Researcher: The target is the bacterial cold shock protein ScoF: MAEGTIKRLTDKGFGFIDTGTDKDMFFHMSNLEGVRYEELHEGQRVSYTPGEGPKGPRAENVKPV

The starting antibody Fv, numbered sequentially along each chain, is: VH: QVQLQQSGPRLVRPSQTLSLTCAISGDSIPLSNLSWNWIRQSPSRGLEWLGYTYVGYVEENDYAVSVKSRITVNPDTSRNQFTLQLNSVTPEDTALYYCARDLSSSSIAYWGQGTLVTVSS VL: QSALTQPASVSGSPGQSITISCTGTSSNIGYSNFVSWYQQHPDKAPKVLLYYVSKRASGVSSRFSGSKSGNTASLTISGLQAEDQADYHCSSEDSSGNYVFGGGTKLTVL

A model of the two together, with the target as the first chain:
Amino acid sequence: MAEGTIKRLTDKGFGFIDTGTDKDMFFHMSNLEGVRYEELHEGQRVSYTPGEGPKGPRAENVKPV
Amino acid sequence: QVQLQQSGPRLVRPSQTLSLTCAISGDSIPLSNLSWNWIRQSPSRGLEWLGYTYVGYVEENDYAVSVKSRITVNPDTSRNQFTLQLNSVTPEDTALYYCARDLSSSSIAYWGQGTLVTVSS
Amino acid sequence: QSALTQPASVSGSPGQSITISCTGTSSNIGYSNFVSWYQQHPDKAPKVLLYYVSKRASGVSSRFSGSKSGNTASLTISGLQAEDQADYHCSSEDSSGNYVFGGGTKLTVL
């Protein structure tokens, strides 16, 4: 599990996590655990499982820390 | 090294469309998971964010409220570049225009060299 | 009429410390920790100094530090040097997803 800061939340059910690297980590609300997407806020710390997709870094198992 | 190279006209007449291009080397627009932005700077208003494009797992654009009705930012991933179109310009749109990668997170932000655009008859 | 208010100019002597303020509202500085500071020398693009209020960008001297209290962010430059003479801009993300900037502060090193 990694940790990062939610950098952006869209009204379309996806967001980006700042990983401290030169690439943000994409996540979709379907990969949230234990919270609803509407309960997240920008600047919030989260834990996640780092993944890699055909279009770059993509997270699974995203949850508040 | 990431570099952002700008091109476009330096003089545009009132009521016309201002179009600028930002070409990227050393990074990939669809693979970065970062936003690609346009900012302008004038003596009267200082730095002013105009909008961004993101293309990756989804496509997202967002624009500053002050220009939202007149602006379009378009990616061209095949040429690894993105463009600014600002319609119906007035002399108030005269400014130094910059393109930039990512504005609000880590220390990896890069800016283009700037393009001074004058809007006048 | 920038969204964020900065002093138009500040000055200091080599070796001194100075602080530049950046005041916004509860909708921008008070809303978000996405506060950045940029240094801009004449005829150059802005260069990020600080992000997330107080984190230094890679290669930026520890003489630059940042803080935020309420609706005001601050950039402090200690041990002023001649090369610090530049314009300084603050920025914030607001609650509507816009990025907003201060009007800029011209620092003169005398």
């Amino acid at each position: 599990m990694a940790e990062g800061t939610i950098k952006r939340l869209t009204d379309k059910g996806f967001g980006f996590i700042d990983t401290g690297t030169d690439k943000d980590m994409f996540f979709h609300m379907s990969n949230l655990e234990g919270v609803r997407y509407e309960e997240l806020h920008e600047g919030q710390r989260v834990s996640y499982t780092p993944g890699e997709g055909p279009k770059g870094p993509r997270a699974e198992n995203v949850k508040p820390v | 090294q990431v570099q952002l190279q700008q091109s476009g006209p330096r003089l545009v007449r009132p009521s016309q469309t201002l179009s600028l291009t930002c070409a990227i080397s050393g990074d990939s627009i669809p693979l970065s998971n970062l936003s690609w932005n346009w900012i302008r700077q004038s003596p009267s208003r200082g730095l002013e964010w105009l909008g961004y494009t993101y293309v990756g797992y989804v496509e997202e654009n967002d624009y500053a409220v002050s220009v939202k009705s007149r602006i379009t930012v378009n990616p061209d991933t095949s040429r690894n570049q993105f463009t600014l179109q600002l319609n119906s310009v007035t002399p108030e749109d005269t400014a130094l225009y910059y393109c930039a990668r990512d504005l609000s997170s880590s220390s990896i932000a890069y800016w283009g060299q700037g393009t001074l655009v004058t809007v006048s008859s | 009429q920038s969204a964020l208010t900065q002093p138009a100019s500040v000055s200091g002597s080599p070796g001194q410390s100075i602080t530049i303020s950046c005041t916004g509202t509860s909708s921008n500085i008070g809303y978000s920790n996405f506060v950045s500071w940029y240094q801009q020398h004449p005829d150059k693009a802005p260069k990020v100094l600080l992000y997330y209020v107080s984190k230094r960008a890679s290669g930026v001297s520890s003489r630059f530090s940042g803080s935020k209290s309420g609706n005001t962010a601050s950039l402090t430059i200690s041990g002023l040097q001649a090369e610090d003479q530049a314009d300084y801009h603050c920025s914030s993300e607001d609650s509507s997803g816009n990025y907003v900037f201060g009007g800029g502060t011209k620092l003169t090193v005398l």

Modeller: All structures and binding effects here are computed rather than measured, and may be mistaken.

Researcher: With H: and L: marking the antibody's heavy and light chains, does binding get worse or better with H:Asn33 to Asp, H:Ser35 to Asp and H:Ser107 to Gly?

Modeller: Worse, the prediction says, so the starting design remains the parent, our best so far. H:Asn33 hydrogen-bonds to the target backbone at Asp24 and Pro57, while neither serine makes a lasting contact. The variant cannot be placed reliably, leaving the cause open.

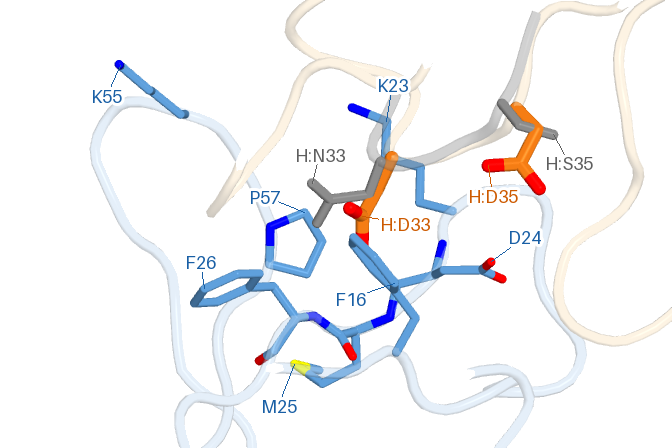
H:Asn33 to Asp and H:Ser35 to Asp overlaid on the parent's pose, with old side chains gray, new ones orange and target residues, including Lys23, Asp24 and Pro57, blue. Only one of the repeated predictions is pictured each time, with dashes for its possible hydrogen bonds; only those that persist from model to model count as bonds in the text.

Researcher: Might the variant with H:Ser105 to Asp and L:Tyr99 to Glu bind more poorly?

Modeller: Yes, poorer binding is expected. H:Ser105 hydrogen-bonds to target Lys7, and L:Tyr99 has no regular partner. An acid beside lysine looks attractive, but the variant's geometry is too uncertain to show a salt bridge.

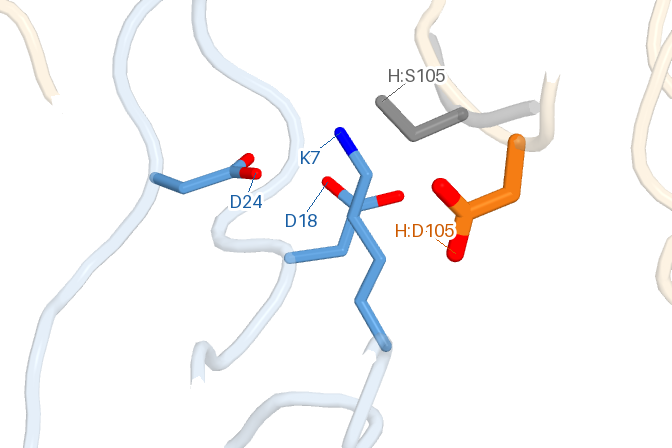
H:Ser105 to Asp overlaid on the parent's pose, near target Lys7, Asp18 and Asp24.

Researcher: What is your verdict on H:Tyr54 to Trp with H:Gly56 to Asp: a help, a hindrance, or neither?

Modeller: A predicted hindrance. H:Tyr54 rests against target Phe16, and the H:Gly56 backbone hydrogen-bonds to target Lys55. A larger ring or a less flexible backbone might spoil that fit, though no dependable arrangement emerges to confirm it.

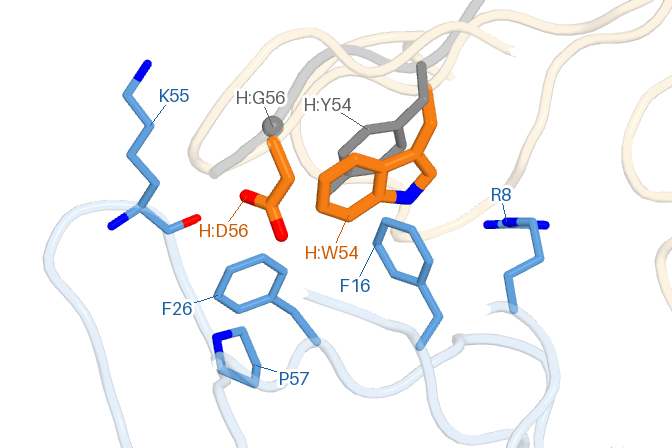
H:Tyr54 to Trp and H:Gly56 to Asp, with target Phe16, Phe26 and Lys55.

Researcher: In the model, do H:Asn33 to Phe and H:Leu34 to Trp tighten or loosen the complex?

Modeller: They loosen the modelled complex. Both original residues lie against target Asp24. Large aromatics may suit this charged loop poorly, but their own contacts are unresolved.

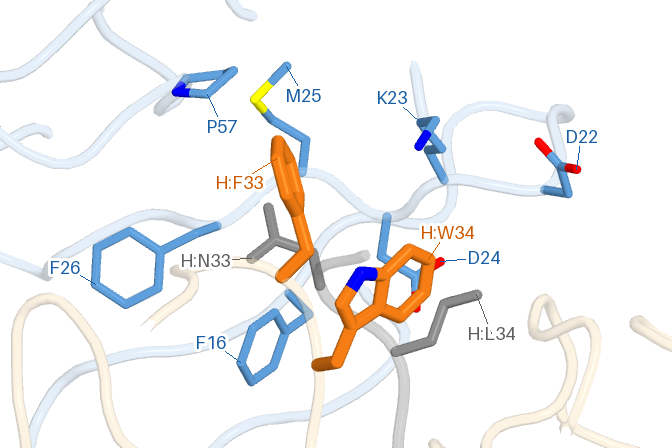
H:Asn33 to Phe and H:Leu34 to Trp, with target Asp22, Lys23 and Asp24.

Researcher: If we change H:Tyr54 to Thr and L:Phe34 to Tyr, do we lose affinity?

Modeller: Yes, predicted affinity falls. In the parent, these rings meet target Phe16 and Lys7, respectively. Threonine may be too short to cover Phe16, but without a trustworthy structure, the added tyrosine hydroxyl is also suspect.

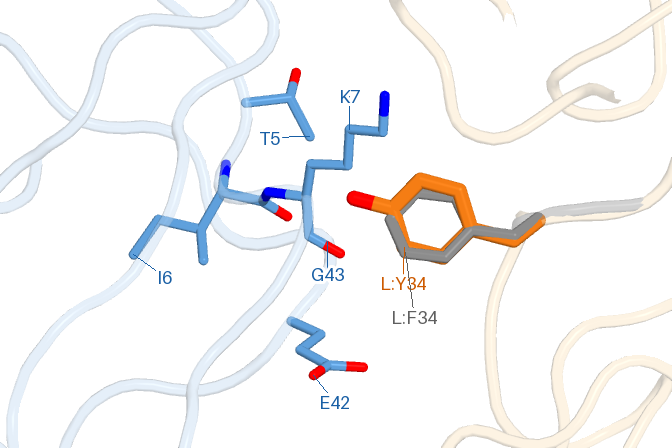
L:Phe34 to Tyr overlaid on the parent's pose, near target Lys7, Glu42 and Gly43.

Researcher: If H:Asn33 to Leu and H:Leu34 to Arg were the only differences from the parent, would binding remain the same?

Modeller: No, it is predicted to decrease. Leucine removes a polar side chain beside target Asp24 and Pro57. Arginine could in principle pair with Asp24, but the variant finds no convincing placement.

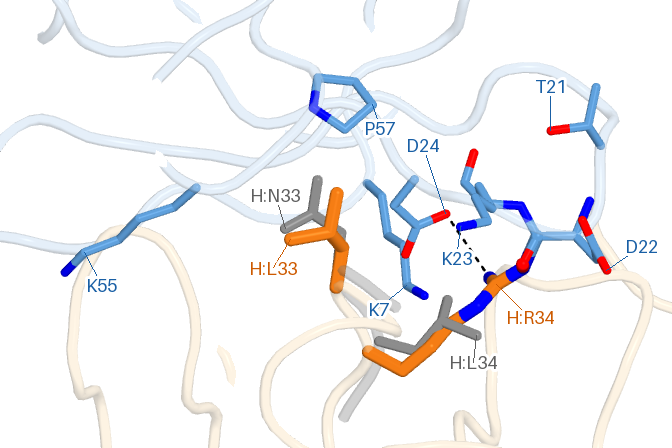
H:Leu34 to Arg and H:Asn33 to Leu, with target Asp22, Asp24 and Pro57.

Researcher: Does binding get worse or better with H:Leu31 to Tyr, H:Tyr57 to Phe and L:Gly97 to Glu?

Modeller: Worse, by the prediction. H:Leu31 touches target Lys55, and L:Gly97 grazes target Arg8. H:Tyr57 nestles between target Phe26 and the Gly53 to Arg58 stretch, hydrogen-bonding to that stretch's backbone. Losing its hydroxyl may matter, but the new contacts are uncertain and the substitutions cannot be separated.

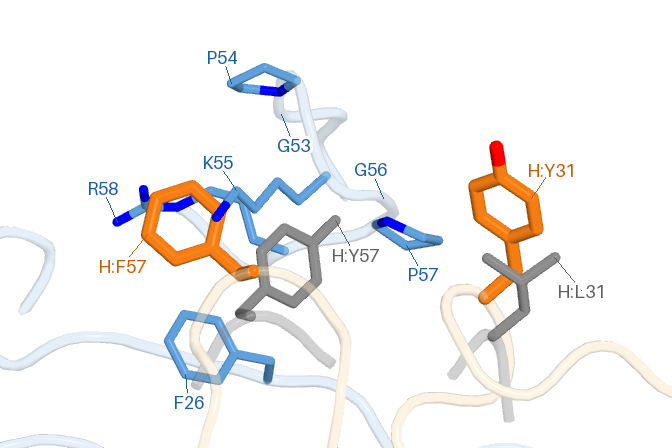
H:Tyr57 to Phe and H:Leu31 to Tyr, with target Phe26, Gly53, Lys55 and Gly56.

Researcher: Might H:Leu34 to His, L:Phe34 to Tyr and L:Gly97 to Lys give poorer binding?

Modeller: Yes, that is expected. The original residues sit by target Asp24, Lys7 and Arg8, respectively. With no clear binding mode for the variant, contacts do not explain the loss.

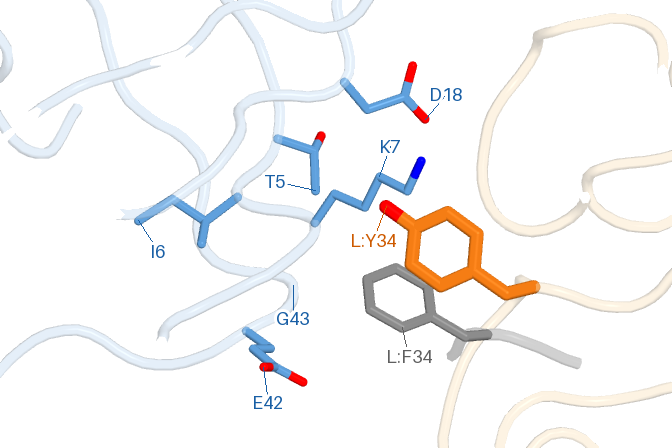
L:Phe34 to Tyr, with target Lys7, Asp18 and Glu42.

Researcher: How do you judge H:Ser35 to Asp, L:Phe34 to Leu and L:Glu93 to Arg: help, hindrance, or neither?

Modeller: A predicted help, and this variant becomes the parent. Where serine had no stable partner, H:Asp35 forms salt bridges with target Lys7 and Arg8, despite lying near target Asp24. L:Leu34 keeps the Lys7 contact and adds target Glu42. L:Arg93 trades a salt bridge with Arg8 for one with Glu42, and now has Arg8 as its like-charged neighbour.

The new aspartate may compensate at Arg8, which could explain why it fares better here than in the first variant, though no substitution earns sole credit. Elsewhere, H:Leu31 leaves target Lys55 for a backbone hydrogen bond with Lys23.

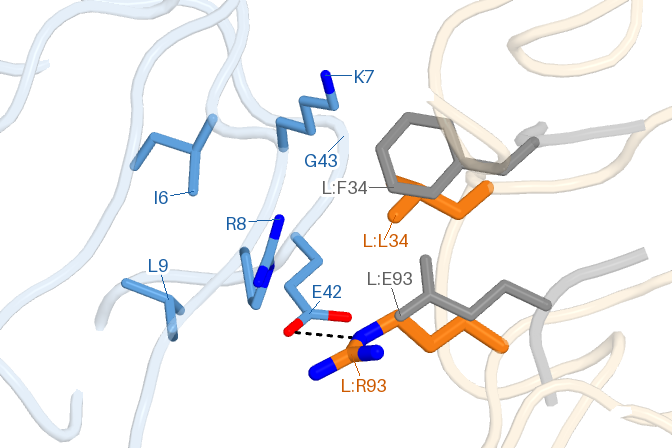
L:Phe34 to Leu and L:Glu93 to Arg, with target Lys7, Arg8 and Glu42.

Researcher: Do H:Glu60 to Asp and L:Ser95 to Met tighten or loosen the modelled complex?

Modeller: They tighten it in the model, and both carry forward. The shorter acid keeps the parent's salt bridge with target Lys12 and also meets target Phe14, perhaps fitting more snugly. H:Ile108 gains contact with target Thr21. Neither serine nor methionine at L:95 consistently reaches the target, so that substitution's share is unclear.

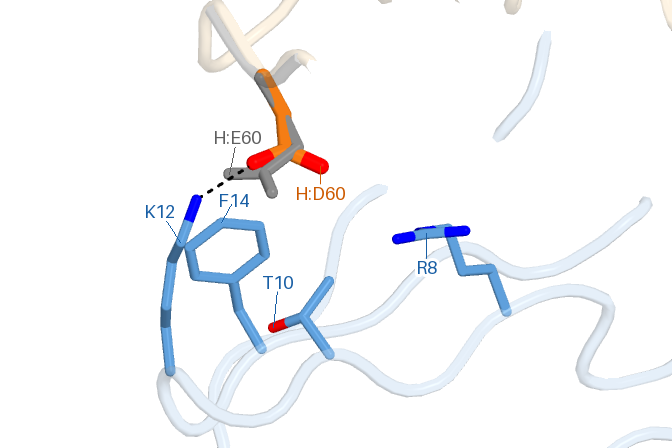
H:Glu60 to Asp, with target Arg8, Lys12 and Phe14.

Researcher: If we change H:Leu34 to Trp and L:Arg93 to Asp, do we lose affinity?

Modeller: Yes, predicted affinity falls sharply. Where leucine touches target Asp22, tryptophan spreads across Asp22, Lys23 and Asp24 and hydrogen-bonds to the Asp22 backbone. However, L:Asp93 replaces the salt bridge to target Glu42 with a meeting of negative charges. That repulsion plausibly contributes, though the tryptophan may carry its own cost, as H:Leu31 loses its bond to Lys23.

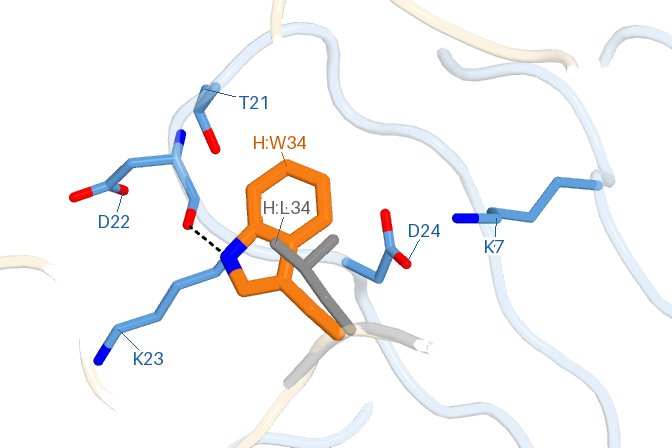
H:Leu34 to Trp, with target Asp22, Lys23 and Asp24.

Researcher: If only H:Val58 to Ile, H:Ile108 to Gly and L:Ser32 to Asn differed from the parent, would binding stay the same?

Modeller: No, a large decrease is predicted. Valine touches target Phe14, Phe16 and Phe26, whereas isoleucine misses Phe16. Glycine gives up H:Ile108's contacts with target Thr21 and Asp22 and may make CDR-H3 floppier. L:32 only brushes target Glu42 either way, so I suspect the heavy-chain substitutions.

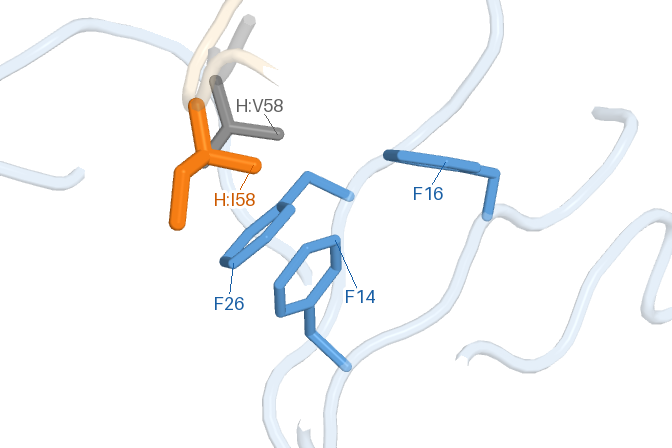
H:Val58 to Ile, with target Phe14, Phe16 and Phe26.

Researcher: Is binding worse or better with H:Asp102 to Asn and L:Leu34 to Arg?

Modeller: Far worse, by the prediction, with no reliable structure. Asparagine lacks the charge for H:Asp102's salt bridge with target Lys7, and arginine replaces a leucine touching that lysine and target Glu42. Both probably make the site less welcoming to Lys7.

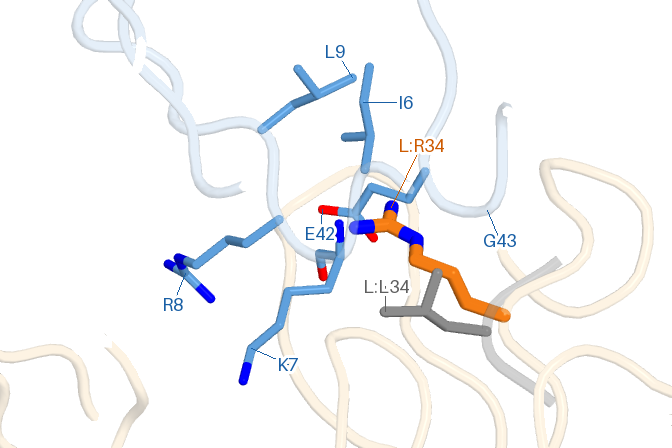
L:Leu34 to Arg overlaid on the parent's pose, near target Lys7, Arg8 and Glu42.

Researcher: Might the variant with H:Asn33 to Asp and L:Asn98 to Pro bind more poorly?

Modeller: No; it is expected to bind far better, and becomes the parent. H:Asp33 keeps the backbone hydrogen bond with target Asp24 and adds a salt bridge to target Lys23. H:Ser104 gains contact with target Asp18 and hydrogen bonds to the Lys23 and Asp24 backbone. L:98 has no persistent target contact before or after, although proline might stiffen its loop. H:Asp33 also appears in the first variant, so its value may depend on the accompanying residues.

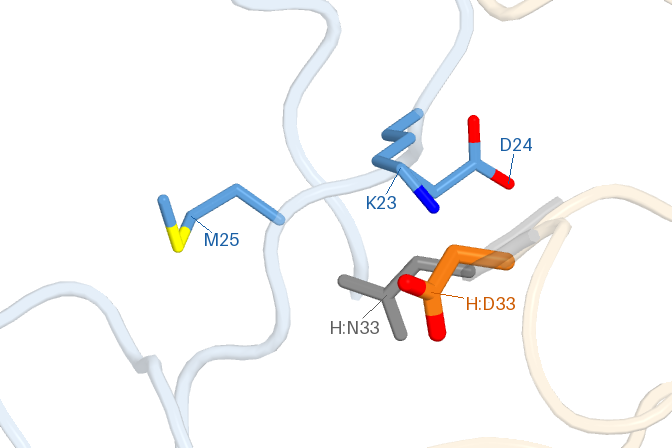
H:Asn33 to Asp, with target Lys23, Asp24 and Met25.

Researcher: What is the verdict on H:Tyr54 to Leu, H:Tyr57 to Trp and L:Tyr31 to Ala: help, hindrance, or neither?

Modeller: A major predicted hindrance. H:Tyr54 covers target Phe16, H:Tyr57 fits against target Phe26 and the Lys55 loop, and L:Tyr31 lies along target His41 and Glu42, hydrogen-bonding to the latter. Removing two rings and enlarging another probably disrupts these fits, though the resulting arrangement is uncertain.

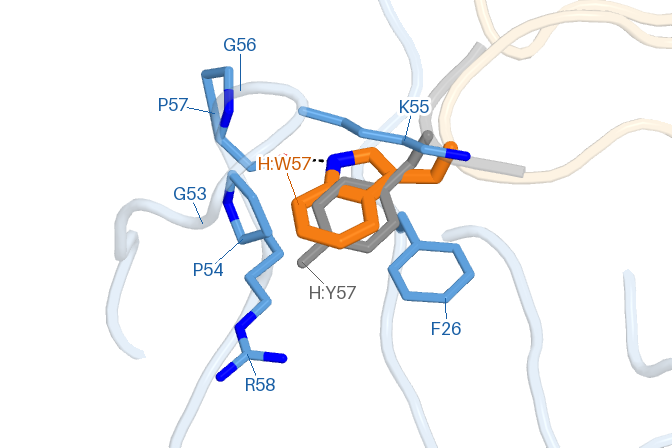
H:Tyr57 to Trp, with target Phe26, Lys55 and Arg58.

Researcher: In the model, do H:Asp33 to Asn and H:Asp35 to Ser tighten or loosen the complex?

Modeller: They loosen the modelled complex greatly. H:Asn33 still touches target Lys23 and bonds to the Asp24 backbone, but the salt bridges to target Lys23, Lys7 and Arg8 go, along with H:Ser104's recently gained contacts. This supports the aspartates as a pair without showing which matters more.

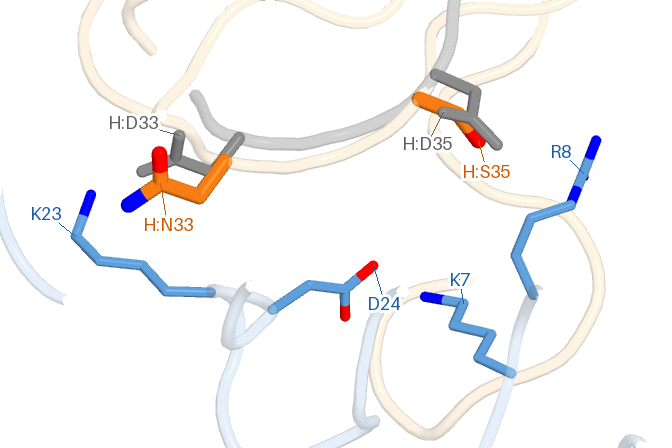
H:Asp33 to Asn and H:Asp35 to Ser, with target Lys7, Arg8, Lys23 and Asp24.

Researcher: If we change H:Ser104 to Asn and L:Tyr31 to Asn, do we lose affinity?

Modeller: Yes, computed affinity falls steeply. H:Ser104 tucks against target Asp18, Lys23 and Asp24, where asparagine may be too large. At L:31, it may be too small to replace the ring against target His41 and Glu42. Both are inferences from the parent, since the variant's position is poorly defined.

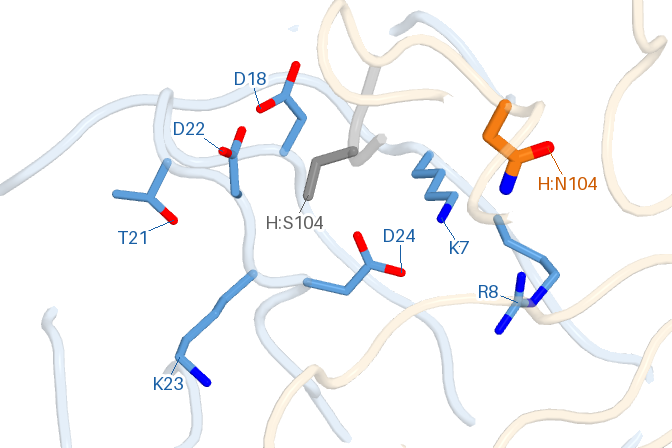
H:Ser104 to Asn overlaid on the parent's pose, near target Asp18, Lys23 and Asp24.

Researcher: Which design is best overall?

Modeller: The one carrying H:Asp33, H:Asp35, H:Asp60, L:Leu34, L:Arg93, L:Met95 and L:Pro98. Its interface is confidently modelled, and it is predicted to bind far better than the start: VH: QVQLQQSGPRLVRPSQTLSLTCAISGDSIPLSDLDWNWIRQSPSRGLEWLGYTYVGYVEDNDYAVSVKSRITVNPDTSRNQFTLQLNSVTPEDTALYYCARDLSSSSIAYWGQGTLVTVSS VL: QSALTQPASVSGSPGQSITISCTGTSSNIGYSNLVSWYQQHPDKAPKVLLYYVSKRASGVSSRFSGSKSGNTASLTISGLQAEDQADYHCSSRDMSGPYVFGGGTKLTVL

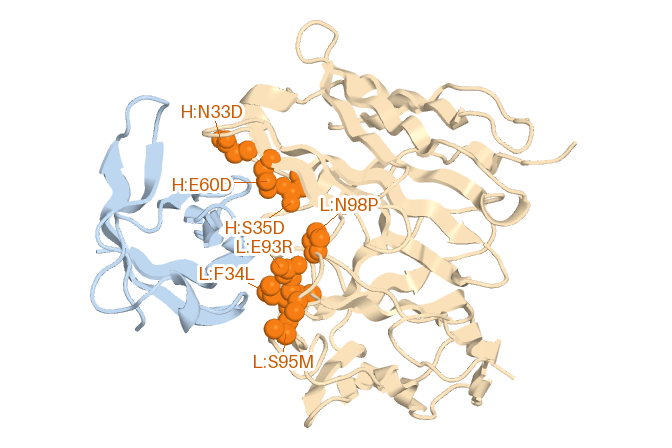
The whole final complex, with the target pale blue, the binder pale orange and side chains that differ from the start as orange spheres.

Researcher: What does this target want from a binder?

Modeller: The predictions favor locally matched charges: H:Asp33 for target Lys23, H:Asp35 for Lys7 and Arg8, H:Asp102 for Lys7, and L:Arg93 for Glu42. They favor covering the target's Phe14, Phe16 and Phe26 with tyrosines at H:54 and H:57 and a compact valine at H:58, with the short H:Asp60 alongside. A small hydrogen-bonding residue suits H:104, while L:Tyr31 and the nonpolar L:Leu34 flank target Glu42.

They disfavor neutralizing the salt-bridging aspartates, putting an acid at L:93 or arginine at L:34, replacing those tyrosines, and enlarging H:34 or H:104. Since every variant combines substitutions, these preferences are firmer for the combinations than for any single position.